# Shaping a minibinder against a helical face of SlyA

On SlyA, a transcriptional regulator from Bacillota, the binder covers a mostly helical surface, where a patch of small and nonpolar residues is bordered by charged side chains. The binder has 90 residues and meets this surface with its second and third helices. All structures and binding outcomes here come from a predictive model, and none was measured in an experiment.

Target sequence: MESIGRYSAAIYRLTQSIFNNKLKELAISSGQYDFFLIIAKNEGINQKELSDILYVEKSTVAKAVKHLETKGYIQRKQVEKDKRYYSLHLTEKGRGAFAEVESVFSEILGIFSKNIPESVIDETIEVLKKVIDNLYEEKSKYARE

Starting binder: MSEEKKKYLKKLEEMEEKIEFLEKRFKERRGYLSEKTQKKVELYIKTLRNLAKWARLLIRRGDYEEAENEIEFFKKMAEFTLKNIEKNDR

Predicted complex (target, then binder):
């Protein structure tokens, strides 16, 4: 049976394969390019905010942040008011890596939209956002238990 | 056109002027740079153009908070790009 879930998973896997093939020298683990790009565009973000944006568990975020930090692409700064939270920032090495990742991401966006009207792409994004909201609302029921 | 939109269109113009400055400086400095650094600078300038293009879209849509974030990121990338242009590694 065809579903949004089946096709979204295929899109994700193919996208990660393209990133891995084009950017292997960066040694960013499969599935961590999204973490890197969001940190780059939102310097000062903390791990909770990153978890919320990407809809992933805290442990997954912690692993990605540790890896990116170990590779020297990001650095964390402890928030003075609350020692439980760190703000995440690009290093200078991270800015060079961002240019490489962004170049590939830009190519992927072109691939996504090839022979598809921009309005259809925009509507698809809005539909996917609504699907994500529905799933997140369902998930929140389990957190209250 | 709103006063807020005029403000951000002015900032976009400044971003585009910064790219032109970096391109001119890169041309002047090319002889002092390794082939590897030259290719990196070319990529960084392309990245800056993409950031300006995205900022323009955000401003046209009235998404000024996001546009401000994009402009701030652009400034950091432009500074980084200039540092690479000013190397002596040929």
């Amino acid at each position: 049976m065809e579903s949004i879930g089946r096709y979204s998973a295929a899109i994700y896997r193919l996208t990660q394969s393209i990133f891995n093939n084009k950017l292997k020298e960066l040694a960013i683990s499969s599935g961590q390019y999204d973490f890197f790009l969001i940190i780059a565009k939102n310097e000062g973000i903390n791990q909770k905010e990153l978890s919320d944006i990407l809809y992933v568990e805290k442990s997954t975020v912690a692993k990605a942040v540790k890896h990116l930090e170990t590779k020297g692409y990001i650095q964390r700064k402890q928030v003075e008011k609350d020692k439980r939270y760190y703000s995440l920032h690009l290093t200078e090495k991270g800015r060079g890596a961002f240019a490489e990742v962004e170049s590939v991401f830009s190519e992927i966006l072109g691939i996504f939209s090839k022979n598809i009207p921009e309005s259809v792409i925009d509507e698809t994004i809005e539909v996917l956002k609504k699907v994500i909201d529905n799933l997140y609302e369902e998930k929140s029921k389990y957190a209250r238990e | 056109m709103s006063e807020e939109k005029k403000k951000y269109l002015k900032k976009l113009e400044e971003m585009e002027e910064k790219i032109e400055f970096l391109e001119k400086r890169f041309k002047e400095r090319r002889g002092y740079l390794s082939e590897k650094t030259q290719k990196k600078v070319e990529l960084y300038i392309k990245t800056l153009r993409n950031l300006a293009k995205w900022a323009r879209l955000l401003i046209r849509r009235g998404d000024y908070e996001e546009a401000e974030n994009e402009i701030e990121f652009f400034k950091k990338m432009a500074e980084f790009t200039l540092k690479n242009i000013e190397k002596n590694d040929r």

Each step adds mutations to the working design, the best-ranked binder up to that point.

## Helix 3 and the middle of the interface

Step 1 is K76M + F80L. Binder Lys76 forms a salt bridge with target Glu43 and lies against the similarly charged Arg95, while binder Phe80 covers target Glu92, Arg95 and Gly96. The variant ranks far worse. The model finds no reliable placement for it, perhaps because a charge pair and a broad aromatic contact are removed together.

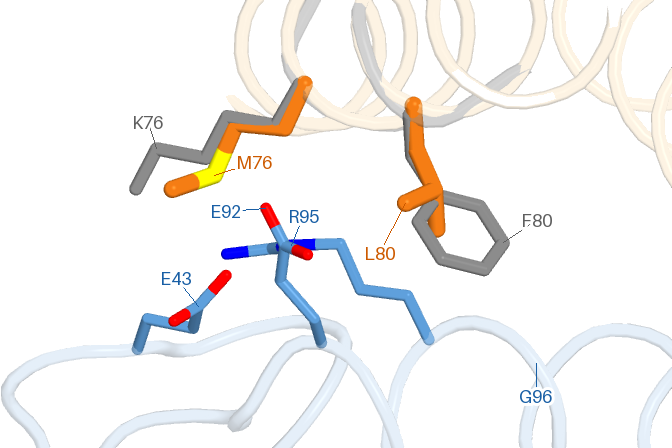
K76M + F80L, overlaid on the earlier pose beside target Glu43, Glu92, Arg95 and Gly96, with old side chains gray, new ones orange and target residues blue. Dashes in these pictures mark polar contacts in a single prediction; the description keeps to bonds found in a majority of the models.

Step 2 combines T47V + D63E + A67V. Thr47, on binder helix 2, rests on target Phe98; binder Asp63 and Ala67 make no lasting contact. Predicted affinity falls sharply. Val47 now touches target Ala99 and Glu102 and the other two positions stay off the target, so the contacts do not explain the loss.

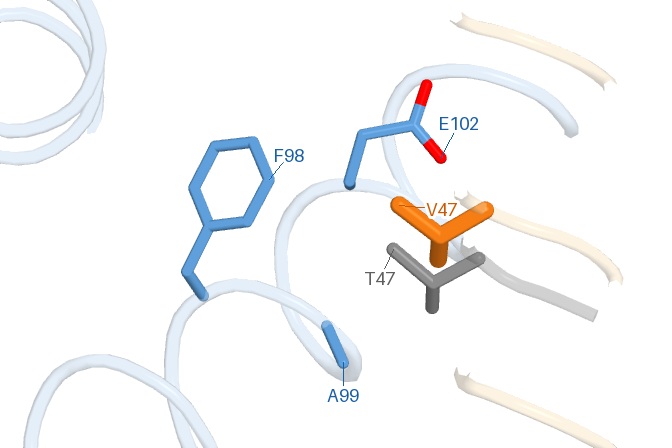
T47V with target Phe98, Ala99 and Glu102.

Step 3, T47V + K76E, replaces the threonine on target Phe98 again and reverses the charge of the lysine paired with target Glu43. This is a much poorer predicted binder. Val47 meets target Ala99, and Glu76 gains a salt bridge to target Arg95 but sits close to Glu43. Between these opposite target charges, the new repulsion may outweigh the new attraction.

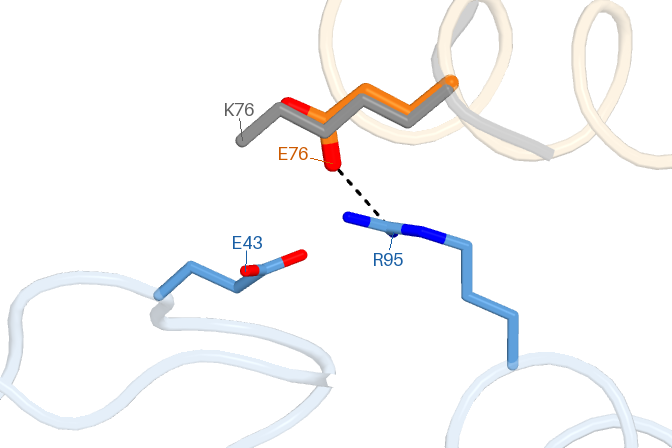
K76E with target Glu43 and Arg95.

Step 4 brings Y32K + T47V + F73V. Binder Tyr32 has no steady contact, Thr47 touches target Phe98, and Phe73 spans target Ala40, Lys41, Leu90 and Phe98. Predicted affinity rises, and this becomes the working design. Lys32 stays off the target, Val47 lies on target Ala99 and Glu102, and Val73 keeps target Lys41 and Phe98. Binder Lys76 also loses its close approach to the charge of target Arg95 in this model. A smaller residue at 73 may let the helices settle differently, though no mutation can be credited alone.

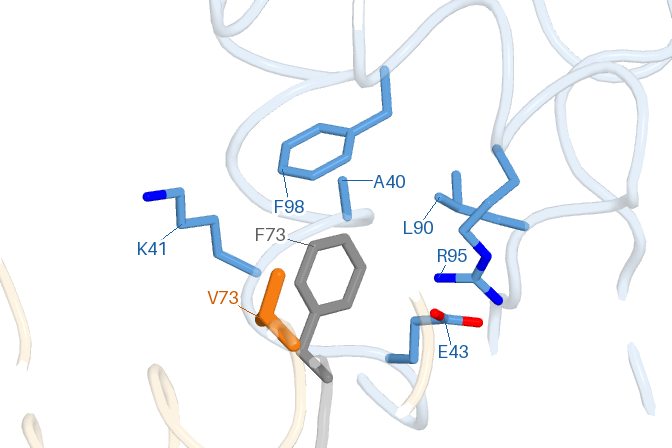
F73V among target Ala40, Lys41, Glu43, Leu90, Arg95 and Phe98.

## The polar border

In step 5, W54Q + N84H, the old tryptophan only grazes target Glu102 and the asparagine has no regular partner. The variant is predicted to bind better, and both mutations are kept. Neither new residue makes a steady target contact, leaving the gain without a clear structural explanation.

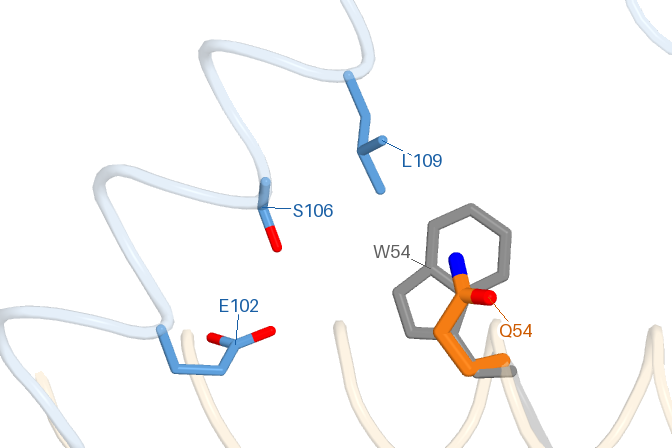
W54Q near target Glu102, Ser106 and Leu109.

Step 6 is R61Y + E70A. Binder Arg61 forms a salt bridge with target Asp122, and binder Glu70 another with target Lys41. The result ranks far worse. Neither replacement holds on to the target, although binder Gln54 gains a hydrogen bond to target Glu102. That bond probably cannot make up for the missing charge pairs.

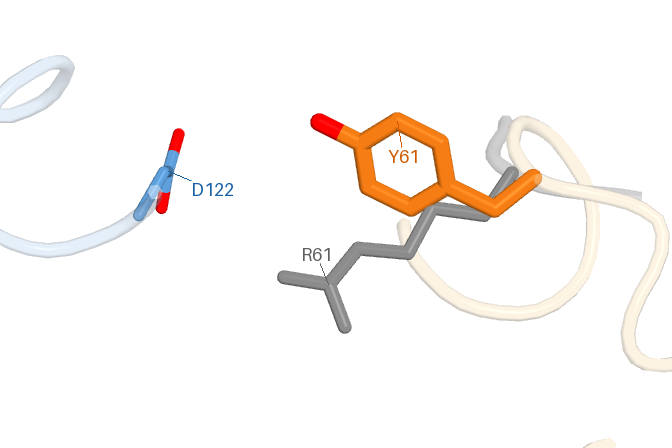
R61Y with target Asp122.

Step 7, Y44M + E70K, changes the tyrosine resting on target Ala99 and the glutamate paired with target Lys41. Predicted affinity is much lower, and no dependable complex emerges. A lysine at 70 would face another positive charge, which is a plausible cause alongside the loss of the tyrosine ring.

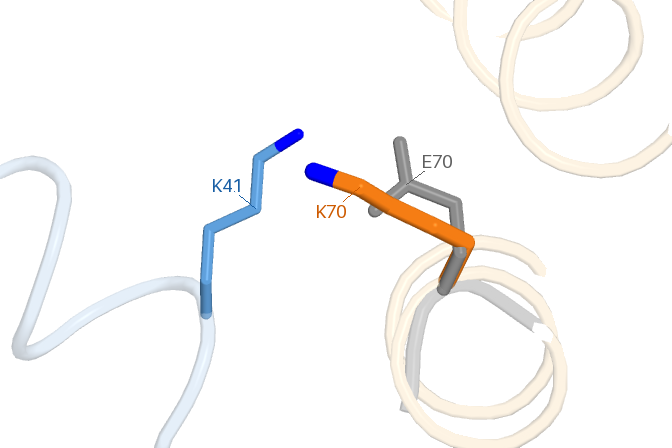
E70K, superimposed on the earlier pose, with target Lys41.

## Along helix 3

Step 8 makes V73I + K76R + K83W. Binder Val73 touches target Lys41 and Phe98, while the lysines at 76 and 83 pair with target Glu43 and Glu92, respectively. The design is predicted to bind far worse. Its position is uncertain, but the larger side chains may crowd this face, and tryptophan cannot replace the salt bridge to target Glu92.

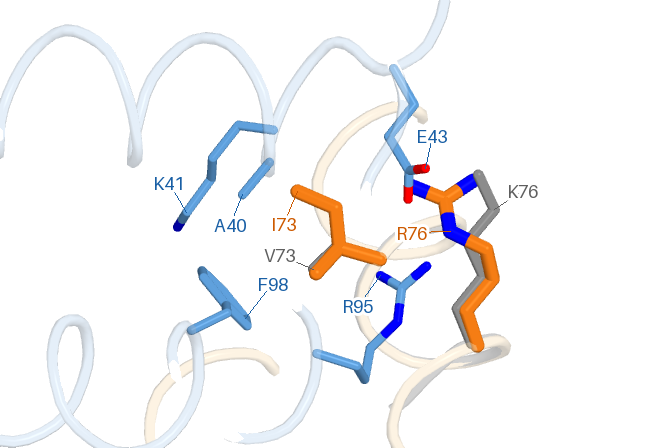
V73I + K76R, laid over the earlier pose, with target Ala40, Lys41, Glu43, Arg95 and Phe98.

Step 9 is K46Y + N69G + F80W. Binder Lys46 brushes target Ser103 and Glu107, Asn69 brushes target Lys41 and Asn42, and Phe80 covers target Glu92, Arg95 and Gly96. Predicted affinity falls. Several contacts appear, including Tyr46 against target Ser103, but Trp80 misses target Gly96 and binder Leu43 leaves target Glu100. The larger ring may fit less well, and glycine may weaken helix 3. Added contacts do not guarantee a better rank.

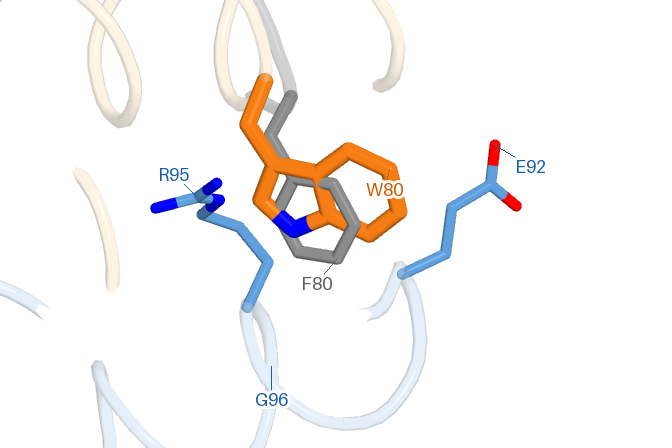
F80W with target Glu92, Arg95 and Gly96.

## Around target Phe98 and Ala99

Step 10, Y44L + V73M, alters the tyrosine on target Ala99 and the valine on target Lys41 and Phe98. It ranks far worse, with no trustworthy binding arrangement. Both replacements are hydrophobic, which suggests that shape matters here as well as nonpolar character.

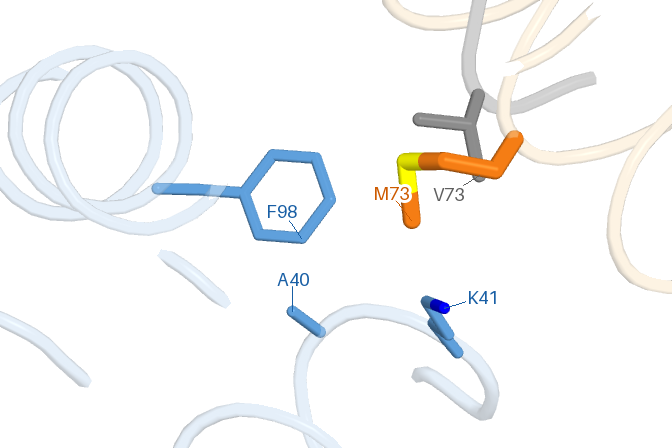
V73M with target Ala40, Lys41 and Phe98.

Step 11 tries Y44A + M77R. Binder Tyr44 sits on target Ala99, and Met77 lies across target Arg95, Phe98 and Ala99. A much poorer predicted binder results, one the model cannot place with confidence. Alanine probably leaves a gap, while arginine would bring charge onto a nonpolar patch beside target Arg95.

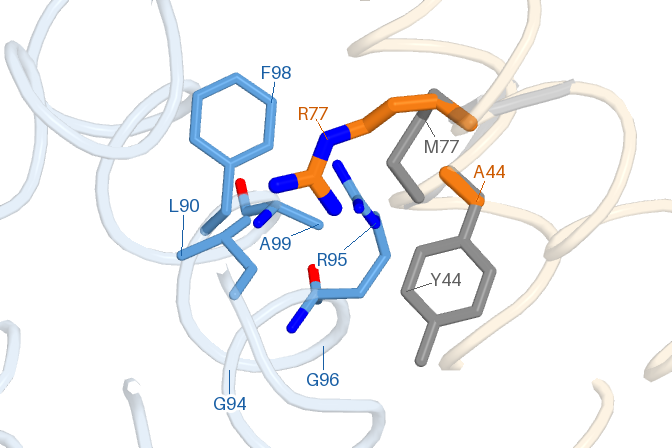
Y44A + M77R, overlaid on the earlier pose, with target Arg95, Gly96, Phe98 and Ala99.

Step 12 is L43K + N50Q. Binder Leu43 contacts target Ala99 and Glu100, and Asn50 hydrogen-bonds to target Ser106. Predicted affinity is lower. Lys43 forms a salt bridge with target Glu100 but gives up Ala99, and Gln50 touches target Ser106 without the hydrogen bond. The new charge pair seems worth less than what it displaces.

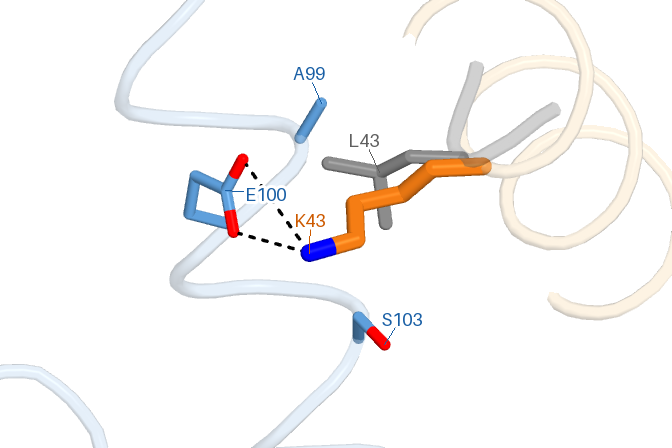
L43K beside target Ala99, Glu100 and Ser103.

Step 13 combines Y44R + L51I + E70R. The tyrosine rests on target Ala99, the leucine skims target Lys41 and Phe98, and the glutamate pairs with that same lysine. The variant ranks far worse and has no well-defined pose. Charge on the nonpolar patch and repulsion from target Lys41 could both contribute.

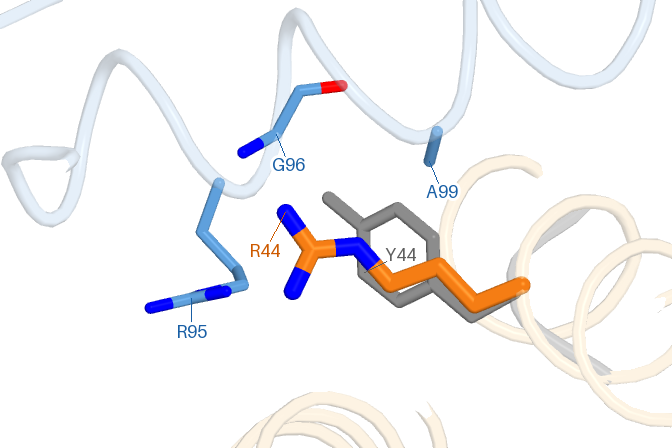
Y44R, set on the earlier pose, with target Arg95, Gly96 and Ala99.

## Outside the contact face

Step 14, L57T + A67V, changes two residues with no steady target contact. The variant is a better predicted binder and becomes the working design. Both positions remain off the target, but binder Gln54 gains hydrogen bonds to target Lys41 and Glu102, possibly through a shift in helix packing. A67V was also in the rejected step 2, so a combination's outcome is not a verdict on each member.

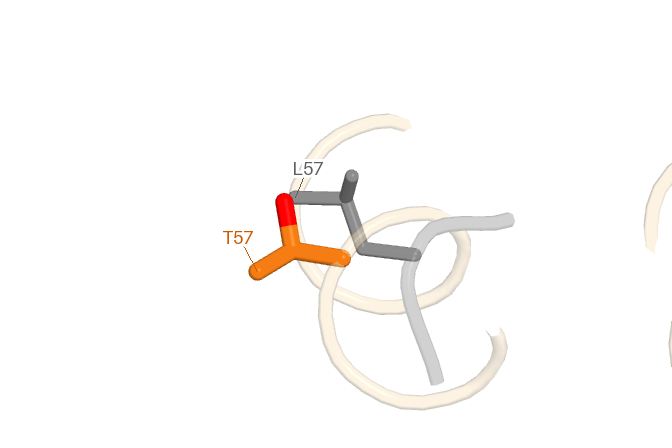
L57T, with no target residue near enough to draw.

## Beside target Lys41 and Glu102

Step 15, Y44M + E70W, returns to the tyrosine on target Ala99 and the glutamate bridging to target Lys41. Predicted affinity falls steeply, and the binder's placement is unresolved. As with the other replacements at 70, the missing negative charge is a likely factor, though the tyrosine's loss may matter too.

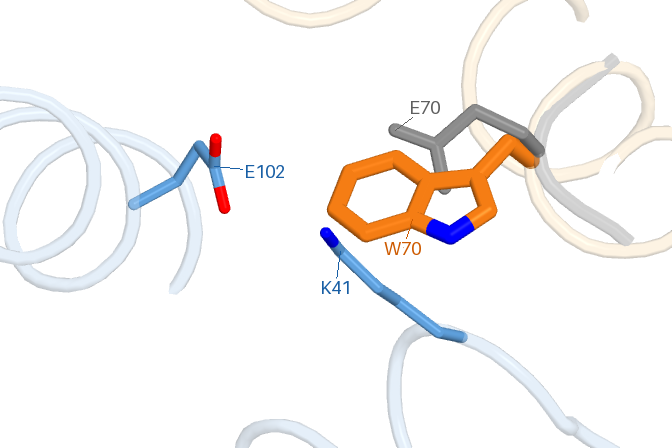
E70W, superimposed on the earlier pose, with target Lys41 and Glu102.

Step 16 is L51W + V73M. Binder Leu51 now lies against target Glu102, and Val73 against target Lys41 and Phe98. The variant is predicted to bind far worse. Trp51 touches target Phe98 and hydrogen-bonds to target Glu102, Met73 keeps the valine's partners, and binder Asn69 bonds to the backbone of target Lys41. However, binder Gln54 loses its bonds to target Lys41 and Glu102, and Asn50 its packing against target Ser106. The extra bulk probably disturbs this polar network.

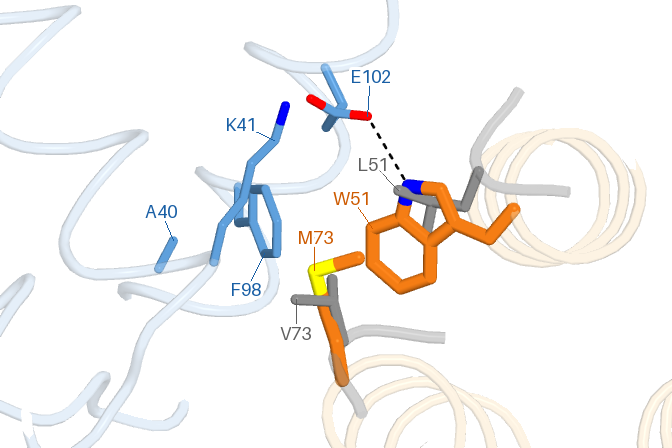
L51W + V73M with target Ala40, Lys41, Phe98 and Glu102.

## The whole interface

The best design is that of step 14, carrying Y32K + T47V + W54Q + L57T + A67V + F73V + N84H. It ranks far better than the start, and its interface is predicted with confidence.

Final binder: MSEEKKKYLKKLEEMEEKIEFLEKRFKERRGKLSEKTQKKVELYIKVLRNLAKQARTLIRRGDYEEVENEIEVFKKMAEFTLKHIEKNDR

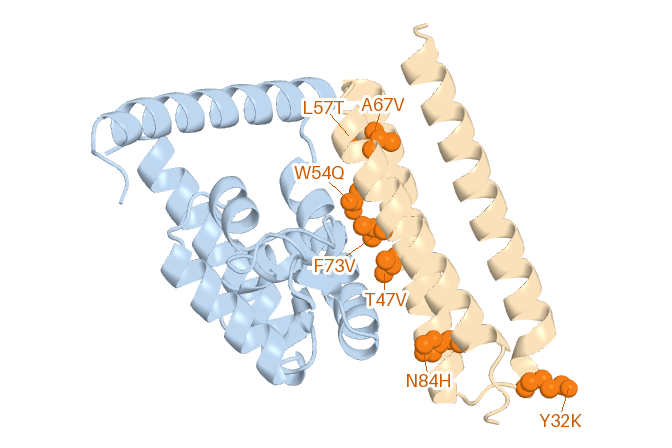
The final complex, with the target pale blue, the binder pale orange and side chains that differ from the start as orange spheres.

The predictions favor a closely fitted nonpolar center. Binder Leu43, Tyr44 and Val47 cover target Ala99; a compact Val73 and Met77 meet target Phe98; and Phe80 lies over target Gly96. Every variant lacking Tyr44 loses a reliable pose, although mutations always come in groups, so individual roles remain inferences.

Around that center, the predictions favor complementary charges: binder Glu70 for target Lys41, Lys76 for target Glu43, Lys83 for target Glu92, and Arg60 and Arg61 for the acidic patch of target Glu118 and Asp122. Binder amides supply hydrogen bonds, from Asn50 to target Ser106, Gln54 to target Lys41, Glu102 and Ser106, and Asn69 to target Asn42. For predicted affinity, avoid breaking these salt bridges, putting charge at binder positions 43, 44 or 77, or adding bulk at 51, 73 or 80.